# A nanobody against restriction endonuclease subunit R

The target is restriction endonuclease subunit R from Bacteroidota, possibly a single domain of it.

Target sequence: MLQPLNLPPYPFKITDENGQLFLFDEIRKKEVVLTPEEWVRQHFVQYLIREKNYPRSLIRLEGGLRLHGRARRSDIVVFNNLGEKVLLVECKAPSVKINQSVFDQIARYNMVHRIALLAVTNGLQHYYCRIDHHNESFDFIEALPDYQ

Starting nanobody, numbered sequentially along the chain: QVQLVESGGGVVQPGRSLRLSCAASGSTFSSLFMGWYRQAPGKQRELVASISSSGSSTNYADSVKGRFTISRDNSKNTMYLQMNSLKPEDTAVYYCYALRFKSSSGTIILYTVYWGQGTQVTVSS

Structure prediction before any mutation:
């Protein structure tokens, strides 16, 4: 159920109610069911705040992006102080492998949303890119930039 | 402190079975969340299976679903991985892990990760 990630072990409030685990989500201010994907998402939120200096108030956990009329699960979206989306993070469970073709597909989706930074993570592997919407291209980067 | 010792690795032919064991000491076993990772040469560590502290909830990588079964026996402080229908691509060093949470009144301040030393599984004709 829970597994070590390639992220620091951040503190969380976790409760067990009749065999089901819940984690207190500090962004949404409520308890959420703790799934493997949620474990990744909650760690990456803390990584953004604690390691990359992203302001908590600019982070949103949304119901995801729509493509071809299909709803996606919640992603992490970060805004700047002008209300513009500046980072999208796609979270997957650790059991889901991320390879180059999967990443390329997700990056292509995000070109239509005009967000300059993309992260894709399963908690074990992390991929980052900077998207150039004018040239419809992207460049891999080794590390996510700190919040500016 | 928690110590984890794996056993049960070896060399087997494709289609055969092995059972790995992970014996834990140094903490209350029934409170540990546990599981198995594996690492093949030149590859990153990948999750194989995980099990909740009570044993009521399990999770598997897609590559092993239907072939591998994780279990635990809290009376013996031991976790197991039954590996059936082994394939050459299952060849790896298998590591058990444990997560221990510290809590007062259901609050967790920080969790600690413990790793075993690893046991080699080789599937070859």
């Amino acid at each position: 159920m829970l597994q070590p990630l390639n992220l620091p072990p951040y503190p969380f409030k976790i409760t067990d109610e009749n065999g089901q685990l819940f984690l207190f989500d500090e962004i949404r201010k409520k308890e959420v069911v703790l799934t493997p994907e949620e474990w990744v998402r909650q760690h990456f939120v803390q990584y953004l705040i604690r390691e990359k200096n992203y302001p908590r108030s600019l982070i949103r956990l949304e119901g995801g992006l729509r493509l071809h009329g299909r709803a996606r699960r919640s992603d992490i979206v970060v805004f700047n102080n002008l209300g513009e989306k500046v980072l999208l993070v796609e979270c997957k469970a650790p059991s889901v492998k991320i390879n180059q073709s999967v990443f390329d597909q997700i990056a292509r989706y995000n070109m239509v949303h005009r967000i300059a930074l993309l992260a894709v993570t399963n908690g074990l592997q992390h991929y980052y890119c900077r998207i150039d919407h004018h040239n419809e291209s992207f460049d891999f980067i080794e590390a996510l930039p700190d919040y500016q | 402190q928690v110590q984890l010792v794996e056993s049960g690795g070896g060399v087997v032919q494709p289609g055969r079975s092995l059972r790995l064991s992970c014996a834990a000491s140094g903490s209350t076993f029934s409170s540990l969340f546990m599981g198995w990772y594996r690492q093949a040469p030149g590859k990153q560590r990948e999750l194989v299976a995980s099990i909740s502290s009570s044993g009521s909830s399990t999770n598997y990588a897609d590559s092993v679903k239907g072939r591998f079964t994780i279990s635990r026996d809290n009376s013996k402080n031991t976790m197991y991985l039954q590996m059936n229908s082994l394939k050459p691509e299952d060849t790896a060093v298998y590591y058990c892990y444990a997560l221990r949470f510290k809590s007062s009144s259901g609050t967790i301040i920080l969790y600690t990760v413990y790793w075993g030393q690893g046991t080699q599984v080789t599937v070859s004709s």

All structures and binding effects here are predictions from computer-built interfaces, not measurements.

## Along CDR3

Does Ser104Val, in the nanobody's CDR3, strengthen or weaken binding?

Prediction: It strengthens it. Neither serine nor valine steadily touches the target, so local contacts do not explain the gain, although framework Gln44 now rests against target Gln125. This mutant becomes the parent, the best design so far, on which new swaps are made.

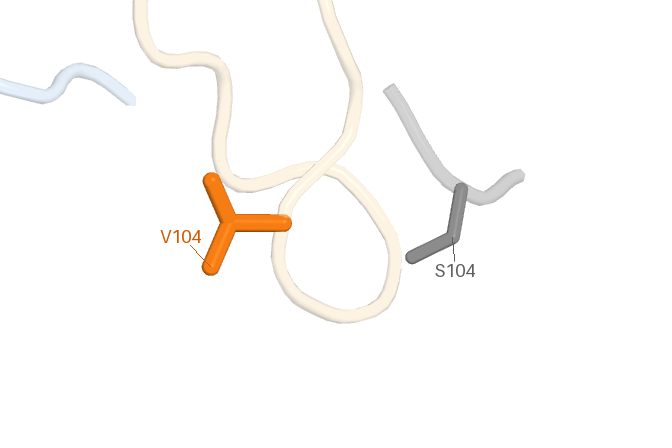
Ser104Val, with the old side chain gray and the new one orange; target residues, otherwise blue, are too distant to appear. These views use one predicted model apiece and draw its polar contacts as dashes; the text goes by what most predictions agree on, which may be fewer bonds.

Do the CDR3 swaps Leu99Pro and Tyr111Trp hurt binding?

Prediction: Yes, badly. Leu99 covers target Leu2, Gln3 and Pro4, whereas proline makes no steady contact. Tyr111 lies against target Pro9, Trp39 and His43, hydrogen-bonding to the histidine. In the mutant's different pose, tryptophan keeps Trp39 but otherwise meets target Leu2, Phe12 and Ile14. Either swap could be responsible.

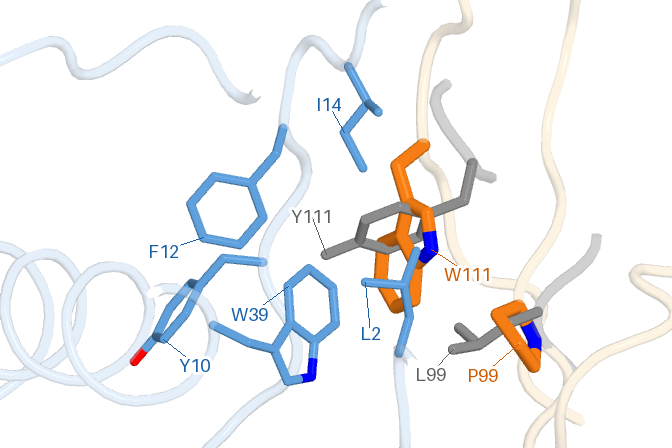
Tyr111Trp and Leu99Pro with target Leu2, Tyr10, Phe12, Ile14 and Trp39.

Which binds more tightly, the parent or a mutant with Ser52Leu in CDR2 and Tyr97Val and Thr107Gln in CDR3?

Prediction: The parent. Tyr97 hydrogen-bonds to the backbone of target Leu2 and packs against Gln3 and Pro4; valine, short and without a hydroxyl, only grazes target Pro9. The nanobody docks differently, moving position 107's backbone bond from target Ile14 to Asp16, while Leu52 finds no steady partner.

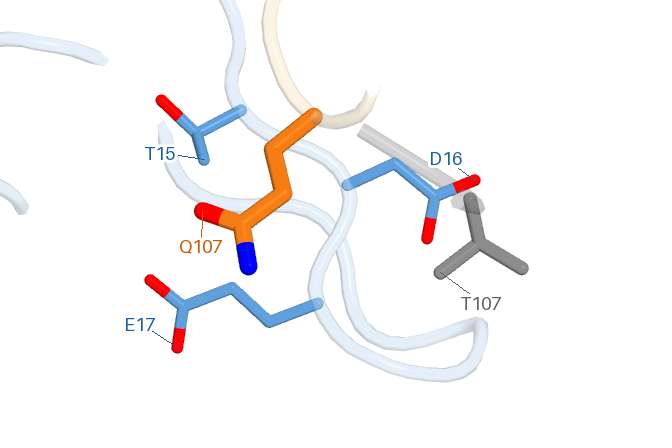
Thr107Gln with target Thr15, Asp16 and Glu17.

Do Tyr97Phe, Phe101Ala and Ile109Leu, all in CDR3, raise or lower affinity?

Prediction: They lower it sharply, and no reliable pose emerges. Phenylalanine lacks Tyr97's hydrogen-bonding hydroxyl, and alanine removes the ring that Phe101 sets against target Leu2. Both losses are plausible causes. Ile109Leu is chemically milder, at a position that pairs backbones with target Phe12 and touches Ile14.

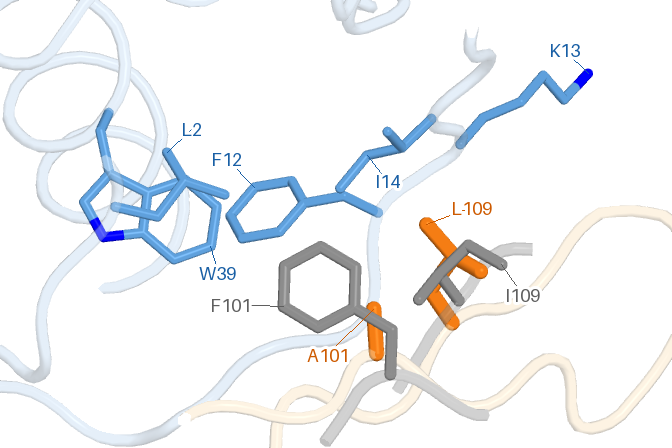
Ile109Leu and Phe101Ala with target Leu2, Phe12, Lys13, Ile14 and Trp39.

## Where CDR2 and CDR3 meet the target

Does binding suffer with Asn59Asp in CDR2 and Ile108Glu in CDR3?

Prediction: No, it improves. Ile108 only brushes target Pro11, Phe12 and Lys13, but glutamate settles against Pro11 and Lys13. Its negative charge may suit the lysine, though no salt bridge appears. Position 59 stays in light contact. The nanobody's Ser50 also gains a hydrogen bond to target Gln3, and its Leu110 picks up target Pro9 and Tyr10. Both swaps enter the parent.

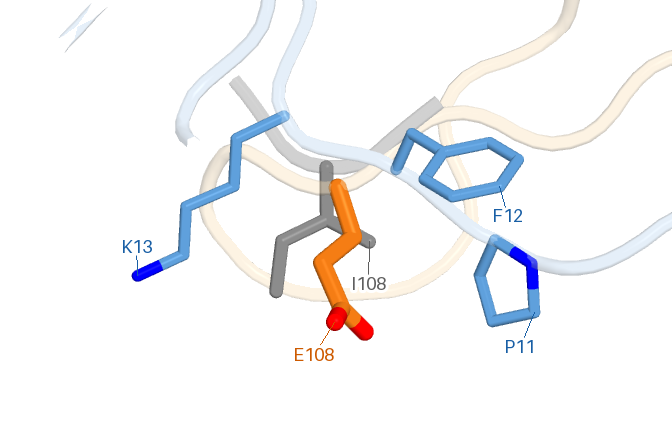
Ile108Glu with target Pro11, Phe12 and Lys13.

Compare the parent with a CDR3 mutant carrying Leu99Ile, Phe101Leu and Ile109Leu: which holds on better?

Prediction: The mutant. Positions 99 and 109 keep their partners, while Leu101 retains target Leu2 and trades Trp39 for Ile14. The nanobody's Glu108 adds contact with target Phe12. Better-fitting hydrophobic shapes may outweigh the hydrogen bonds lost from Ser50 to target Met1 and from Tyr111 to target His43. All three swaps carry forward, sharing the credit.

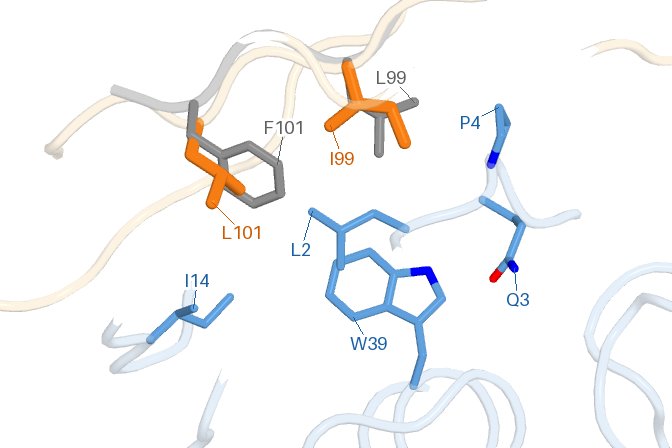
Leu99Ile and Phe101Leu with target Leu2, Gln3, Pro4, Ile14 and Trp39.

## CDR3 and the target's N-terminal stretch

Does Ile99Phe tighten or loosen binding?

Prediction: It loosens it greatly. Isoleucine spans target Leu2, Gln3 and Pro4; phenylalanine keeps only Pro4. The pose shifts, and the nanobody's Phe33 loses target Leu2 and Leu21. The ring is probably too bulky here, and new backbone bonds farther along CDR3 do not compensate.

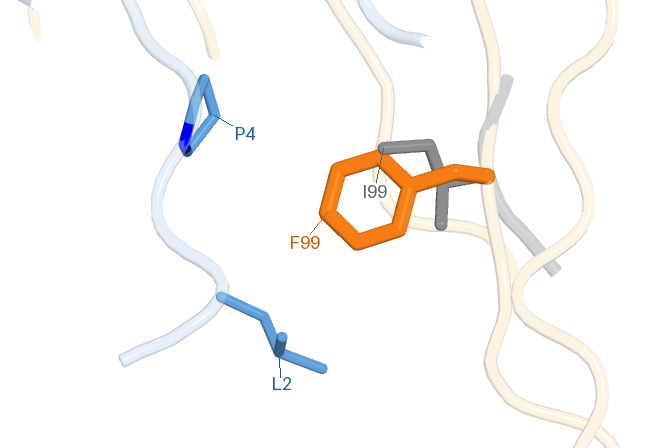
Ile99Phe with target Leu2 and Pro4.

Is Tyr111Gly harmful to binding?

Prediction: Yes, severely, leaving no dependable pose. Glycine removes the ring lying against target Pro9, Trp39 and His43 and makes the loop more flexible. Since the parent already lacks the His43 hydrogen bond, lost packing is a likelier cause.

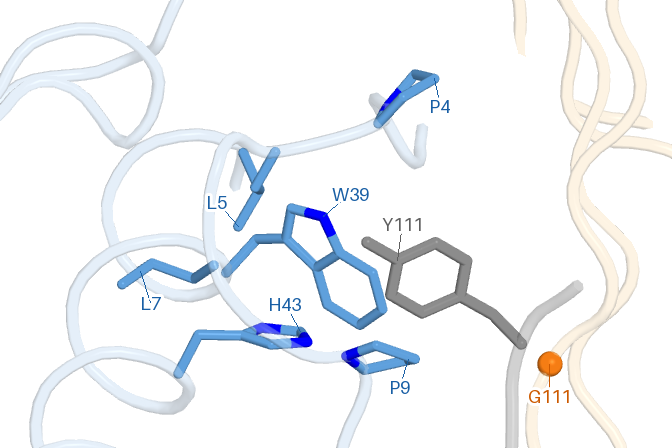
Tyr111Gly with target Pro4, Leu5, Leu7, Pro9, Trp39 and His43.

Which has higher affinity, the parent or a mutant with Ile99Leu, Leu109Ile and Val113Thr?

Prediction: The parent, by far; the mutant cannot be placed with confidence. The first two swaps restore residues that earlier parents tolerated. Suspicion therefore falls on threonine, which adds a polar hydroxyl where Val113 meets nonpolar target Pro4, but that swap is never tested alone.

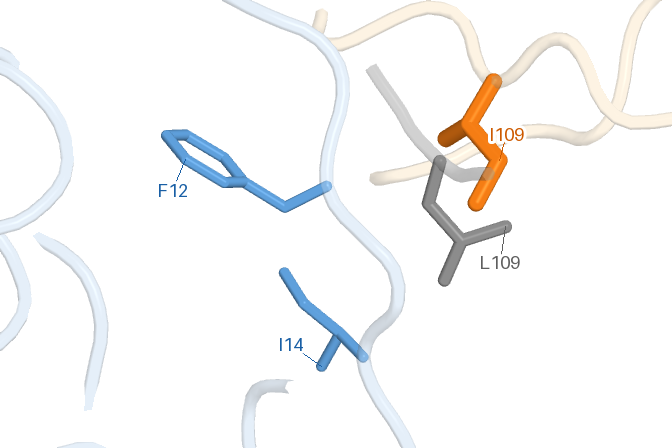
Leu109Ile with target Phe12 and Ile14.

Do Tyr97Gly and Leu109Ile strengthen or weaken the interaction?

Prediction: They weaken it greatly. Position 109 keeps its backbone bond to target Phe12 and its contact with Ile14. Glycine, however, loses the bond to target Leu2 and hardly reaches Pro4, and framework Leu47 lets go of target Gln3. The missing tyrosine is the likelier cause.

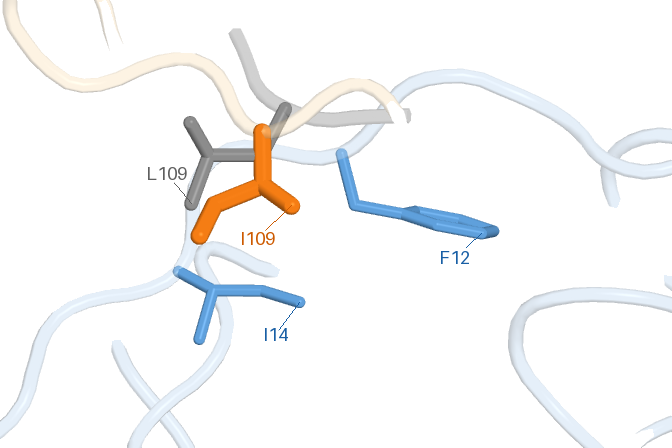
Leu109Ile beside target Phe12 and Ile14.

Does Tyr97Gln alone hurt binding?

Prediction: Yes, drastically, with no trustworthy pose. Glutamine can form hydrogen bonds, but it probably cannot both reach the backbone of target Leu2 and replace a flat ring against Gln3 and Pro4. This mutant isolates the importance of Tyr97.

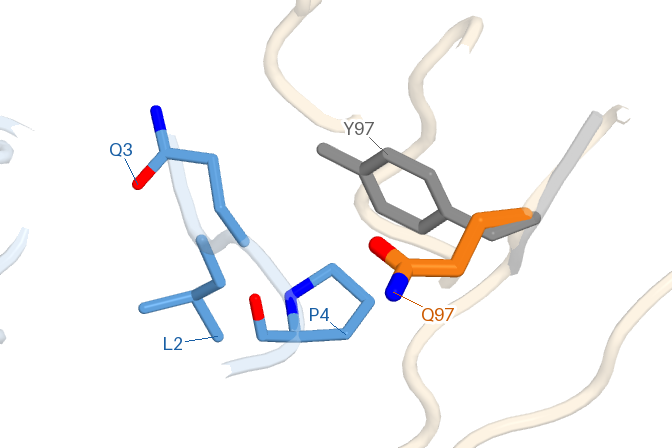
Tyr97Gln with target Leu2, Gln3 and Pro4.

## CDR1, CDR2 and neighboring CDR3 contacts

Which binds better, the parent or a mutant with Ser50Leu and Tyr97Thr?

Prediction: The parent, by a wide margin. In CDR2, Leu50 touches target Met1 and Gln3 but cannot make serine's side-chain hydrogen bond to Gln3. Thr97 retains only target Pro4, its hydroxyl presumably too close to its own backbone to reach Leu2. The pose shifts, and the nanobody's Phe33 loses target Leu2 and Leu21.

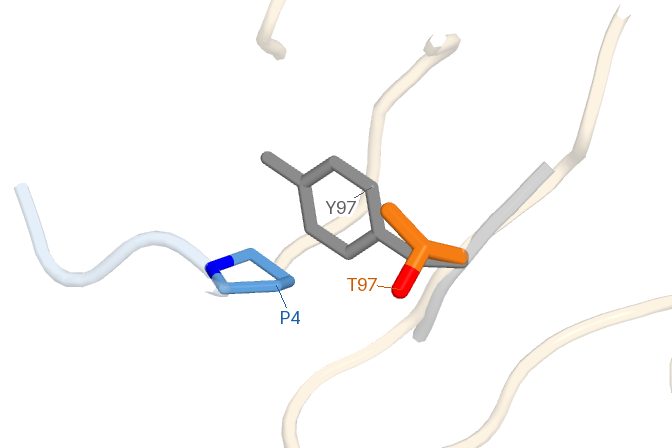
Tyr97Thr with target Pro4.

Do Ser57Asp and Tyr97Arg raise or lower affinity?

Prediction: They lower it steeply, and no convincing pose forms. Aspartate brings charge to where CDR2's Ser57 touches target Met1. Arginine puts a flexible, charged chain in place of the ring against target Gln3 and Pro4. The result fits the other Tyr97 replacements, though either swap may contribute.

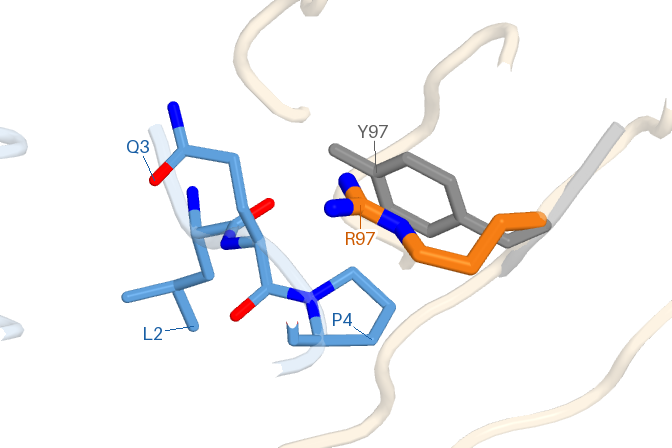
Tyr97Arg with target Leu2, Gln3 and Pro4.

Does binding suffer from Phe33Trp in CDR1, Ser56Asn in CDR2 and Ile99Val in CDR3?

Prediction: Yes, heavily. Trp33 keeps target Leu2 and Leu21 and adds Met1, but the smaller Val99 holds only Leu2, giving up Gln3 and Pro4. Asn56 loses a faint contact with target Gly19, and the nanobody's Gln44 and Ser50 lose their hydrogen bonds. Valine may underfill its site, or tryptophan may crowd its neighbors.

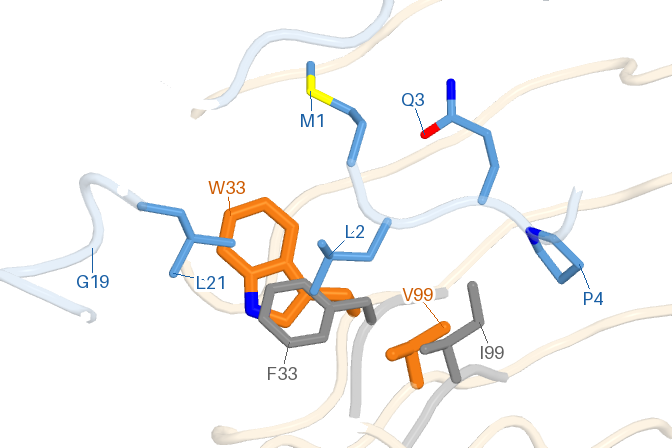
Phe33Trp and Ile99Val with target Met1, Leu2, Gln3, Pro4, Gly19 and Leu21.

Compare the parent with a mutant carrying Ser54Asn and Leu110Val: which binds more tightly?

Prediction: Neither; they look equivalent. Val110 keeps target Pro11 but loses Pro9 and Tyr10, while CDR2's Asn54 just skims target Gly19. The nanobody's Tyr111 regains its bond to target His43, perhaps offsetting the lost packing. The parent stays.

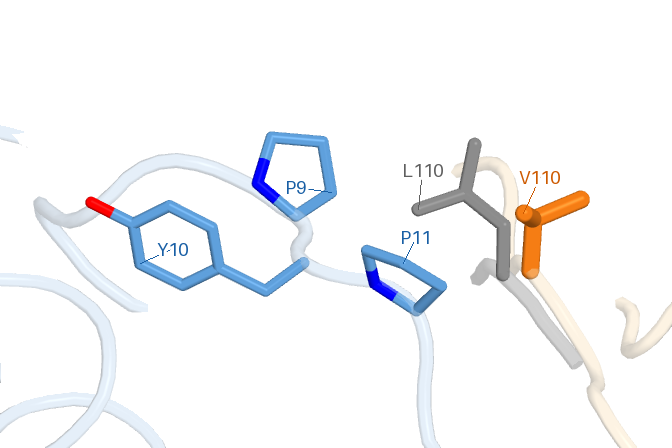
Leu110Val with target Pro9, Tyr10 and Pro11.

## The whole interface

The best design carries Asn59Asp, Leu99Ile, Phe101Leu, Ser104Val, Ile108Glu and Ile109Leu. It is predicted to bind far better than the starting nanobody, with a confidently modelled interface.

Its sequence: QVQLVESGGGVVQPGRSLRLSCAASGSTFSSLFMGWYRQAPGKQRELVASISSSGSSTDYADSVKGRFTISRDNSKNTMYLQMNSLKPEDTAVYYCYAIRLKSVSGTELLYTVYWGQGTQVTVSS

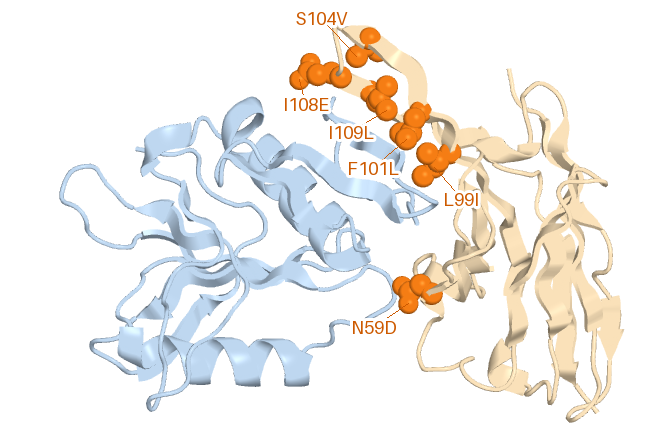
The final complex, with the target pale blue, the nanobody pale orange and the swapped side chains as orange spheres.

The predictions favor a close grip on target Leu2, Gln3 and Pro4. On the nanobody, this means tyrosine at 97, offering both ring and hydroxyl, and a medium-sized aliphatic residue at 99, isoleucine or leucine. Phe33, Tyr37, Leu101, Val113 and Trp115 supply the surrounding hydrophobic surface.

Farther along CDR3, they favor Tyr111 against target Pro9, Trp39 and His43, and a hydrophobic residue at 109 whose backbone pairs with target Phe12. The best design also places polar partners around the edges: Glu108 beside target Lys13, Glu46 with target Lys97, Ser50 with target Gln3, Asp59 with target Ser95, and Gln44 with target Gln125.

The predictions argue against replacing the nanobody's Tyr97, stripping the ring from 111 or putting phenylalanine at 99. Proline or valine at 99 and threonine at 113 are also suspect, though each is tested only alongside other swaps.